# Tuning an antibody against a YcfA family protein

The target is a bacterial YcfA family protein: MPNRHPLTLKDFIKKLKKFGVVSMARSRGKGSEIILLKPDSEGSTKGAQYPIKNHGKKTTIHVPVIKAALRRFDINEDEFWN

The starting antibody Fv, with its heavy chain (HC) and light chain (LC) each numbered sequentially: VH: EVQLVESGGGLVQPGGSLRLSCAASGFTFSDYFMSWVRQAPGKGLEWVSVISTDGSTDYADSVKGRFTISRHNSKNTLYLQMNSLRAEDTAVYYCARLDPGGLVWGQGTTVTVSS VL: DIVMTQSPSFLSASVGDRVTITCRASQGDSDYIAWYQQKPGKAPKLLIYADFRLRSGVPSRFSGSGSGTEFTLTISSLQPEDFATYYCQQIDLDGRVTFGQGTKLEIK

Predicted starting complex, target first:
Amino acid sequence: MPNRHPLTLKDFIKKLKKFGVVSMARSRGKGSEIILLKPDSEGSTKGAQYPIKNHGKKTTIHVPVIKAALRRFDINEDEFWN
Amino acid sequence: EVQLVESGGGLVQPGGSLRLSCAASGFTFSDYFMSWVRQAPGKGLEWVSVISTDGSTDYADSVKGRFTISRHNSKNTLYLQMNSLRAEDTAVYYCARLDPGGLVWGQGTTVTVSS
Amino acid sequence: DIVMTQSPSFLSASVGDRVTITCRASQGDSDYIAWYQQKPGKAPKLLIYADFRLRSGVPSRFSGSGSGTEFTLTISSLQPEDFATYYCQQIDLDGRVTFGQGTKLEIK
Repeated sequence: MPNRHPLTLKDFIKKLKKFGVVSMARSRGKGSEIILLKPDSEGSTKGAQYPIKNHGKKTTIHVPVIKAALRRFDINEDEFWN
Repeated sequence: EVQLVESGGGLVQPGGSLRLSCAASGFTFSDYFMSWVRQAPGKGLEWVSVISTDGSTDYADSVKGRFTISRHNSKNTLYLQMNSLRAEDTAVYYCARLDPGGLVWGQGTTVTVSS
Repeated sequence: DIVMTQSPSFLSASVGDRVTITCRASQGDSDYIAWYQQKPGKAPKLLIYADFRLRSGVPSRFSGSGSGTEFTLTISSLQPEDFATYYCQQIDLDGRVTFGQGTKLEIK
């Protein structure tokens, strides 16, 4: 519990890569979101997805959002934070 | 098996226009971002344009305003309309599928812009 | 846009050597890095995707490494068929793609 804290968007994406999650822009330019994706297979765009607003790499991702994303991807919170 | 087959390349004079096509097969075309990448003779790879699954587009600065990427999902076809062509547009043009984490390439079609 | 600078631009090595090619990003905003092999007259072939993942069918002598702004492709024991030009590629969080200028690998 004490080690669970907000992350920058950059750090959140970096940690998620260890669990097979990749990021993709949903649309380019204005009003952009990125899609966090856990692909079902190599090269697939199918799989669990979680959209995140892209306000820049230093956007703060708060703990409730982190928890929701981990739940979507079926990632153990203790493994993610260790 | 994923296949991307480009066509429509050829010789064109400066200021002219050309439309490239890319026929896609072996995957659900509408699920993927698609891109054009080019390679001038003896030079490296240069990204040209991308089109998303919802039809939004972006372009390299060198082609913005002159090139238009489009797609026809029911025909599994990607297009590149090239207008106001210049000598520096001479290249092999590759169709590419944007996978999570990388690109999958076609074999290319050659565009030559010369007087 | 993020500029990708490869080094070296040319590399000559013997069969069996360990070969290292480096890409440096101009800023740390890249989402992921990929590596491509291109033989003369052919389309580029994806080797390493999503930073360090080896694509199915690519020999295990190829590997990727790095972090931040510096990324490396390694060939652990060079084979004659590895003669090619190698490109790194980044995509940023806004979806813009840039390539390194390429490294031509010659086998001695």

Every structure and binding outcome here is a computed prediction, and nothing was measured.

## The light-chain loops and their surroundings

Problem: What does LC Asp51Ser, in CDR-L2, do to the starting design?

Solution: It brings a large predicted loss. LC Asp51 forms a salt bridge with Lys17 on a target helix, which neutral serine cannot replace. The variant has no reliable pose, suggesting that this charge pair helps anchor the antibody.

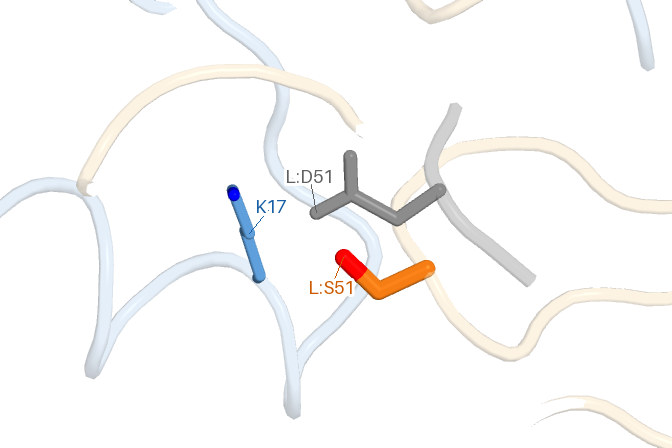
LC Asp51Ser beside target Lys17, with the old side chain gray, the new one orange and target residues blue. Here and below, any dashes link polar atoms that lie close in one sampled model; the text goes by what most predictions agree on, which may be fewer bonds.

Problem: How do HC Asp99Gly, LC Asp31Gly and LC Arg96Ile fare together?

Solution: They rank far lower than the parent. There, HC Asp99 rests against target Gly43, and LC Asp31 hydrogen-bonds to target Lys17 and Ser23. Removing LC Arg96 might ease repulsion from target Arg28, but any benefit is hidden in a variant that cannot be placed confidently.

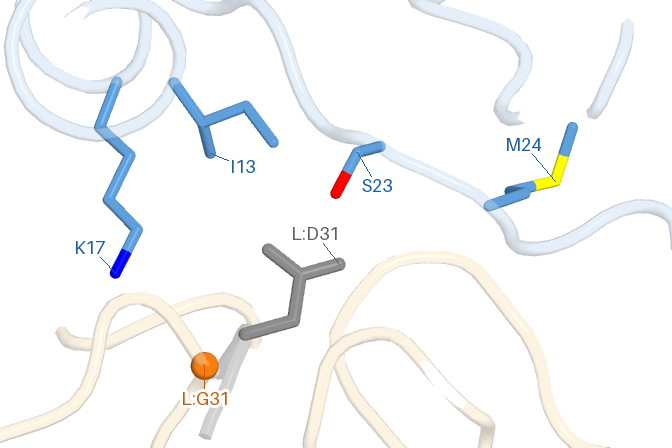
LC Asp31Gly with target Ile13, Lys17, Ser23 and Met24.

Problem: What about HC Arg97Leu, LC Tyr49Val and LC Leu93Asn?

Solution: Predicted binding weakens sharply, and the pose is uncertain. Valine lacks the hydroxyl and ring with which framework residue LC Tyr49 holds target Glu42. Polar asparagine may also be a poor substitute for LC Leu93 against target Leu9 and Lys57. HC Arg97 only grazes the target.

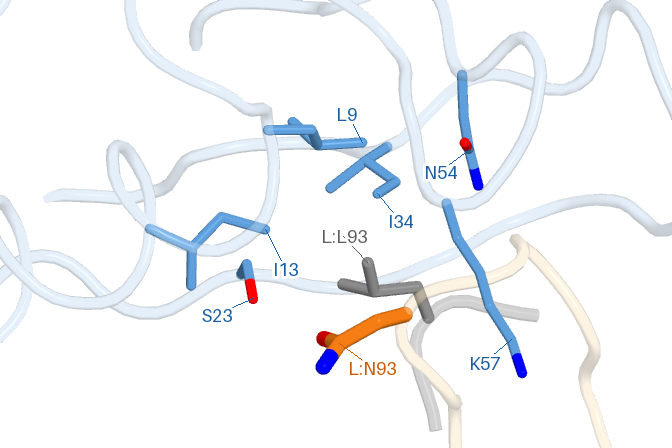
LC Leu93Asn with target Leu9, Ile13, Ser23, Ile34, Asn54 and Lys57.

Problem: What happens with LC Gly95Asn, in CDR-L3?

Solution: It ranks higher and becomes the parent. The glycine brushes target Ala25 and Arg28, and the asparagine is just as lightly engaged with Ala25 and Ser27. Elsewhere, LC Leu93 gains packing on target Ile34 and LC Asp51 on Lys17, while HC Val50 and LC Asp29 lose some packing. The benefit may be indirect, since replacing a flexible glycine can reshape a loop.

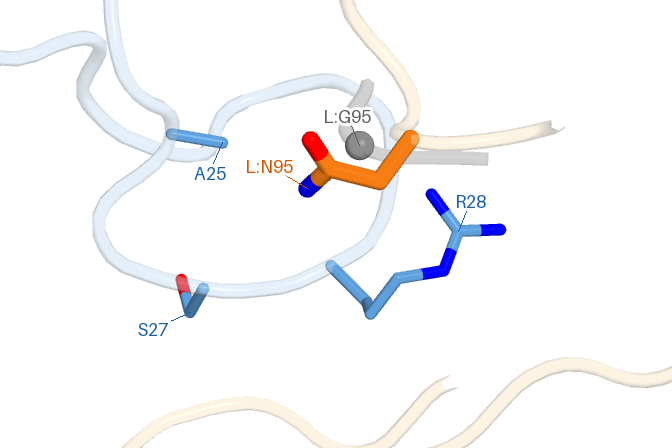
LC Gly95Asn with target Ala25, Ser27 and Arg28.

## Around CDR-H1 and CDR-L1

Problem: Where do HC Phe33Leu, HC Asp99Leu and LC Leu54Arg leave the design?

Solution: It is a much poorer predicted binder. The HC Phe33 ring lies against target Ala25, Arg26 and Ser27, whereas leucine just reaches Ala25. HC Leu99 loosens contact with target Gly43, and LC position 54 stays peripheral. HC Asp31 and Tyr32 also lose polar bonds, suggesting that CDR-H1 sits less snugly.

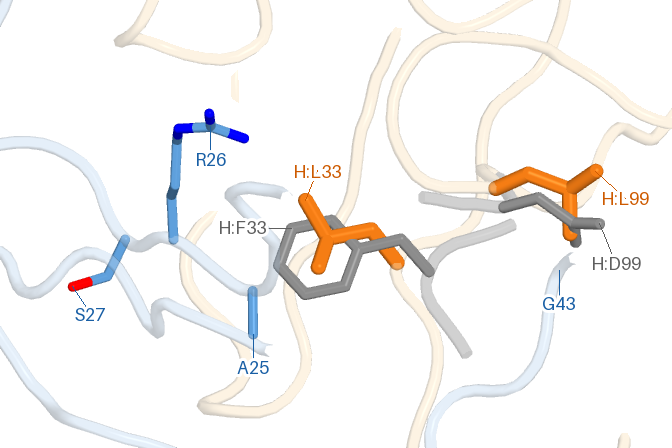
HC Phe33Leu and Asp99Leu with target Ala25, Arg26, Ser27 and Gly43.

Problem: How does the parent respond to HC Ser52Val, LC Asp31Ser and LC Arg55Ile?

Solution: The result is a large predicted loss, with no dependable pose. Isoleucine cannot reproduce the salt bridge from LC Arg55 to target Glu42, and LC Ser31 removes a negative charge near target Lys17. Either could matter. HC Ser52 has no steady contact to lose.

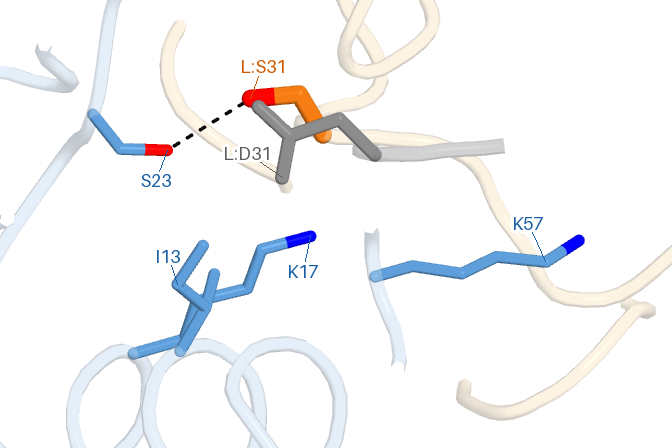
LC Asp31Ser with target Ile13, Lys17, Ser23 and Lys57.

Problem: What follows from HC Tyr32Ile, HC Leu98Ala and LC Asp94Thr?

Solution: The variant ranks far lower. HC Tyr32 hydrogen-bonds to the backbone of target Gly43 and leans on Thr45, while isoleucine only skims Thr45. LC Thr94 loses the aspartate's backbone hydrogen bond to target Arg28. HC position 98 has no steady contact either way, and new contacts elsewhere apparently fail to compensate.

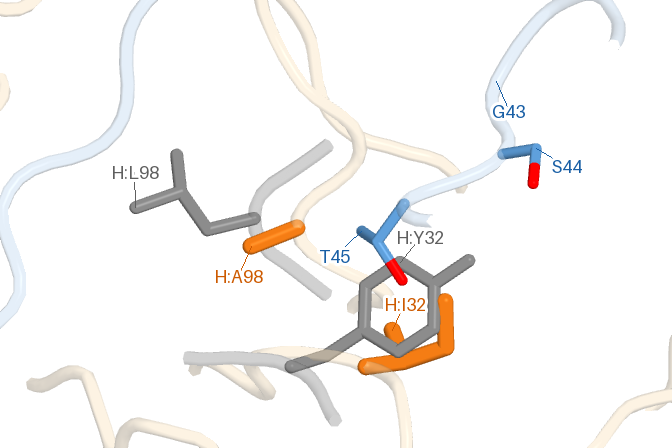
HC Tyr32Ile and Leu98Ala with target Gly43, Ser44 and Thr45.

Problem: What is the effect of HC Tyr32Asn, HC Asp58Glu and LC Asp31Gly?

Solution: They are predicted to weaken binding greatly, leaving the pose unresolved. Asparagine can hydrogen-bond but lacks tyrosine's reach toward target Gly43. HC Glu58 keeps its charge but may alter the salt bridge to target Arg28, and LC Gly31 has no side chain to offer target Ser23.

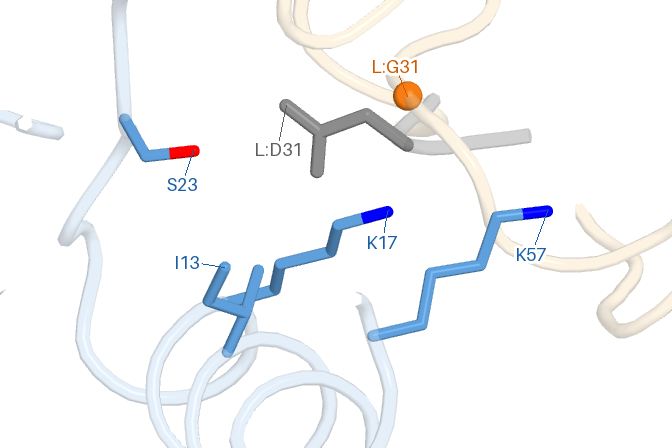
LC Asp31Gly with target Ile13, Lys17, Ser23 and Lys57.

## Near the target's Lys17 and Lys46

Problem: How do HC Arg97Glu, LC Asp51Phe and LC Arg96Glu compare with the parent?

Solution: They rank far lower, and no trustworthy pose emerges. Phenylalanine, like serine earlier, cannot form the salt bridge to target Lys17. Neither arginine has a firm target contact in the parent, though reversing their charges could disturb the antibody's own loops.

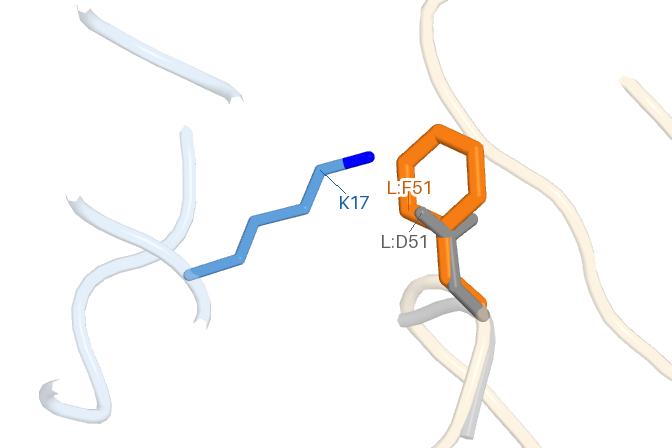
LC Asp51Phe beside target Lys17, with the variant laid onto the parent's pose.

Problem: What comes of HC Asp31Leu, HC Tyr32Thr and LC Ala50Gly?

Solution: Predicted binding falls steeply. Leucine cannot pair with target Lys46 as HC Asp31 does, and threonine is probably too short to replace the tyrosine at target Gly43. LC Ala50 has only a glancing contact with target Val22. Without a credible pose, these explanations remain tentative.

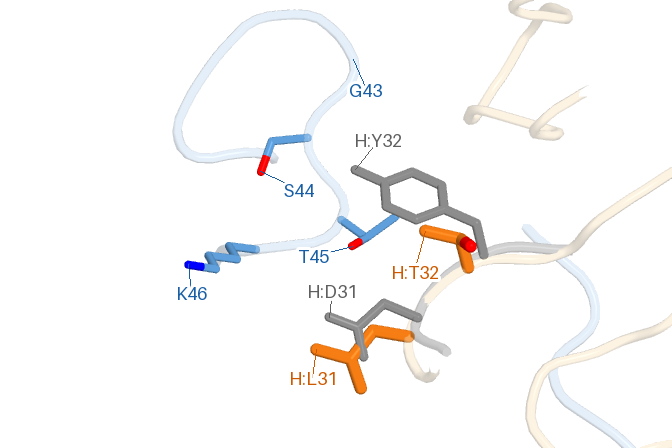
HC Tyr32Thr and Asp31Leu with target Gly43, Ser44, Thr45 and Lys46.

## The target loop around Arg26

Problem: What do HC Thr53Asp, HC Leu103Phe and LC Ile91Ser do?

Solution: They give a predicted gain, and all three are carried forward. HC position 53 shifts from grazing target Arg26 to grazing Ser27, and the other two make no steady contact. However, HC Ser52 now hydrogen-bonds to target Ser27, HC Asp54 pairs with Lys30, and LC Asp94 pairs with Arg26. Extra negative charge plausibly suits this basic loop, but no mutation is tested alone.

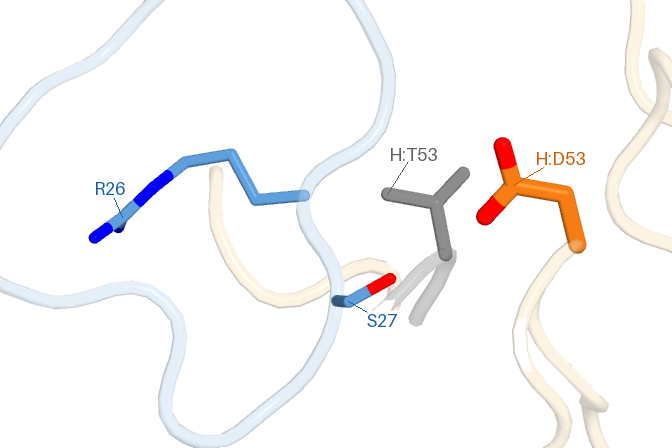
HC Thr53Asp with target Arg26 and Ser27.

Problem: How does this parent take HC Asp31Glu, Phe33Tyr and Asp99Gly?

Solution: It becomes a far poorer predicted binder. HC Glu31 keeps the salt bridge to target Lys46, and HC Tyr33 adds hydrogen bonds to the backbone of target Ala25 and Arg26. Yet the ring now packs only on Ala25, HC Gly99 lets go of target Gly43, and the recent bonds to Ser27 and Lys30 disappear. New hydrogen bonds need not mean a better fit.

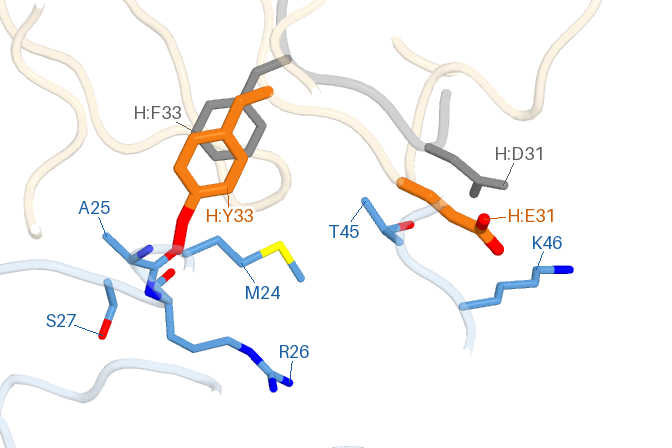
HC Phe33Tyr and Asp31Glu with target Met24, Ala25, Arg26, Ser27, Thr45 and Lys46.

Problem: What if HC Asp31Glu and Phe33Tyr come with HC Tyr32Asn instead?

Solution: This too is a large predicted loss. HC Glu31 trades the target Lys46 salt bridge for a backbone hydrogen bond to Thr45, and HC Asn32 loses the bond to Gly43. HC Tyr33 shifts toward target Met24 and Ala25, and the Ser27 and Lys30 bonds vanish again. The two shared mutations are suspects, though neither is isolated.

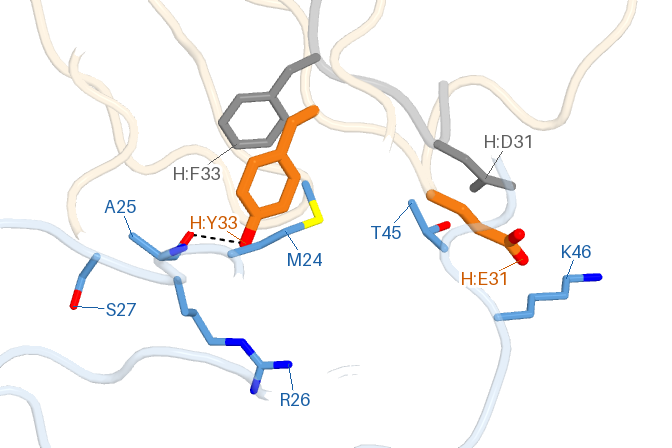
HC Phe33Tyr and Asp31Glu with target Met24, Ala25, Arg26, Ser27, Thr45 and Lys46.

## Between the target's Lys57 and Arg26

Problem: What is the result of LC Ser30Glu, Ile33Val and Val97Ile?

Solution: The trio is predicted to strengthen binding and makes the new parent. LC Glu30 just reaches target Lys57, a possible electrostatic benefit, while the other two have no steady target contact. HC Phe33 gains packing on target Met24 and HC Ser52 on Arg26. The Ser27 and Lys30 bonds go here too, so they seem dispensable. The contacts do not single out a cause.

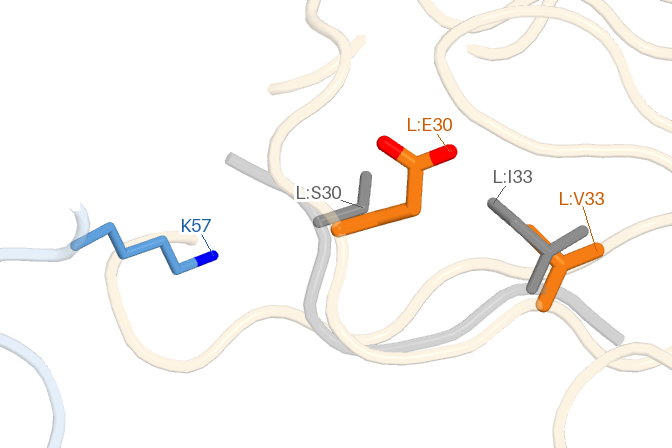
LC Ser30Glu and Ile33Val with target Lys57.

Problem: How do HC Asp54Glu, LC Glu30Ser and LC Asp92Gln perform?

Solution: They rank lower. HC Asp54 forms a salt bridge with target Arg26 that the longer glutamate does not keep, and HC Phe33 and Ser52 lose their packing there. LC Gln92 drops the salt bridge to target Lys57, and LC Ser30 loses its faint contact. Both basic sites are held less well, which probably explains the decline.

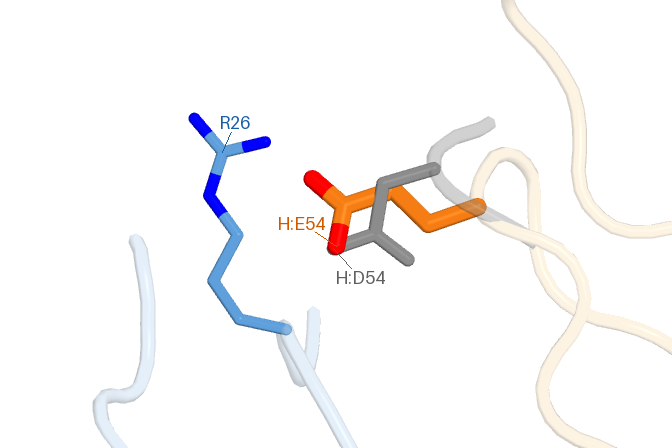
HC Asp54Glu beside target Arg26.

## What the target wants

The best design carries HC Thr53Asp and Leu103Phe with LC Ser30Glu, Ile33Val, Ile91Ser, Gly95Asn and Val97Ile. It ranks far higher than the start, with a confidently predicted interface: VH: EVQLVESGGGLVQPGGSLRLSCAASGFTFSDYFMSWVRQAPGKGLEWVSVISDDGSTDYADSVKGRFTISRHNSKNTLYLQMNSLRAEDTAVYYCARLDPGGFVWGQGTTVTVSS VL: DIVMTQSPSFLSASVGDRVTITCRASQGDEDYVAWYQQKPGKAPKLLIYADFRLRSGVPSRFSGSGSGTEFTLTISSLQPEDFATYYCQQSDLDNRITFGQGTKLEIK

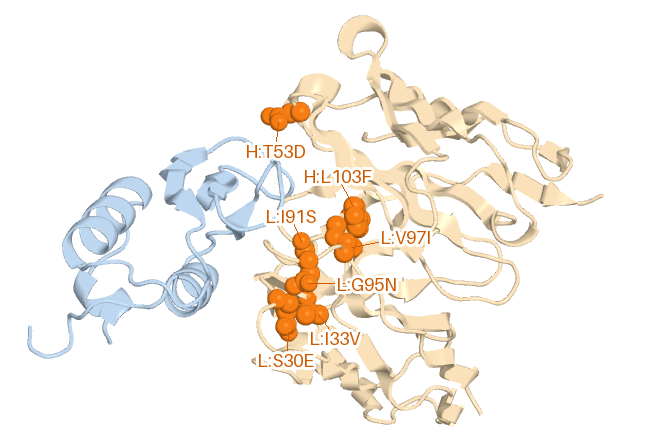
The final complex, with the target pale blue, the binder pale orange and side chains that differ from the start as orange spheres.

The predictions favor aspartates facing the target's basic residues. LC Asp51 at Lys17 has the clearest support, from a single mutation. LC Asp29 meets target Lys10, and LC Asp31 and Asp92 meet Lys57. HC Asp31 pairs with target Lys46, HC Asp53 and Asp54 with Arg26, and HC Asp58 with Arg28. The acidic target Glu42 takes LC Arg55, Tyr49 and Ser56.

They also favor aromatic rings at HC Tyr32, by target Gly43 and Thr45, and HC Phe33, along Met24 to Arg26. HC Pro100 supplies nonpolar packing on target Val22, Leu37 and Pro39, as LC Leu93 does on Ile34.

The changes to avoid, judging mostly from combined mutations, are neutralizing these charges, shrinking the rings or replacing HC Asp99. Even aspartate to glutamate, or phenylalanine to tyrosine, appears only in designs that rank lower. The predicted gains come instead from the rim and from positions with no steady target contact.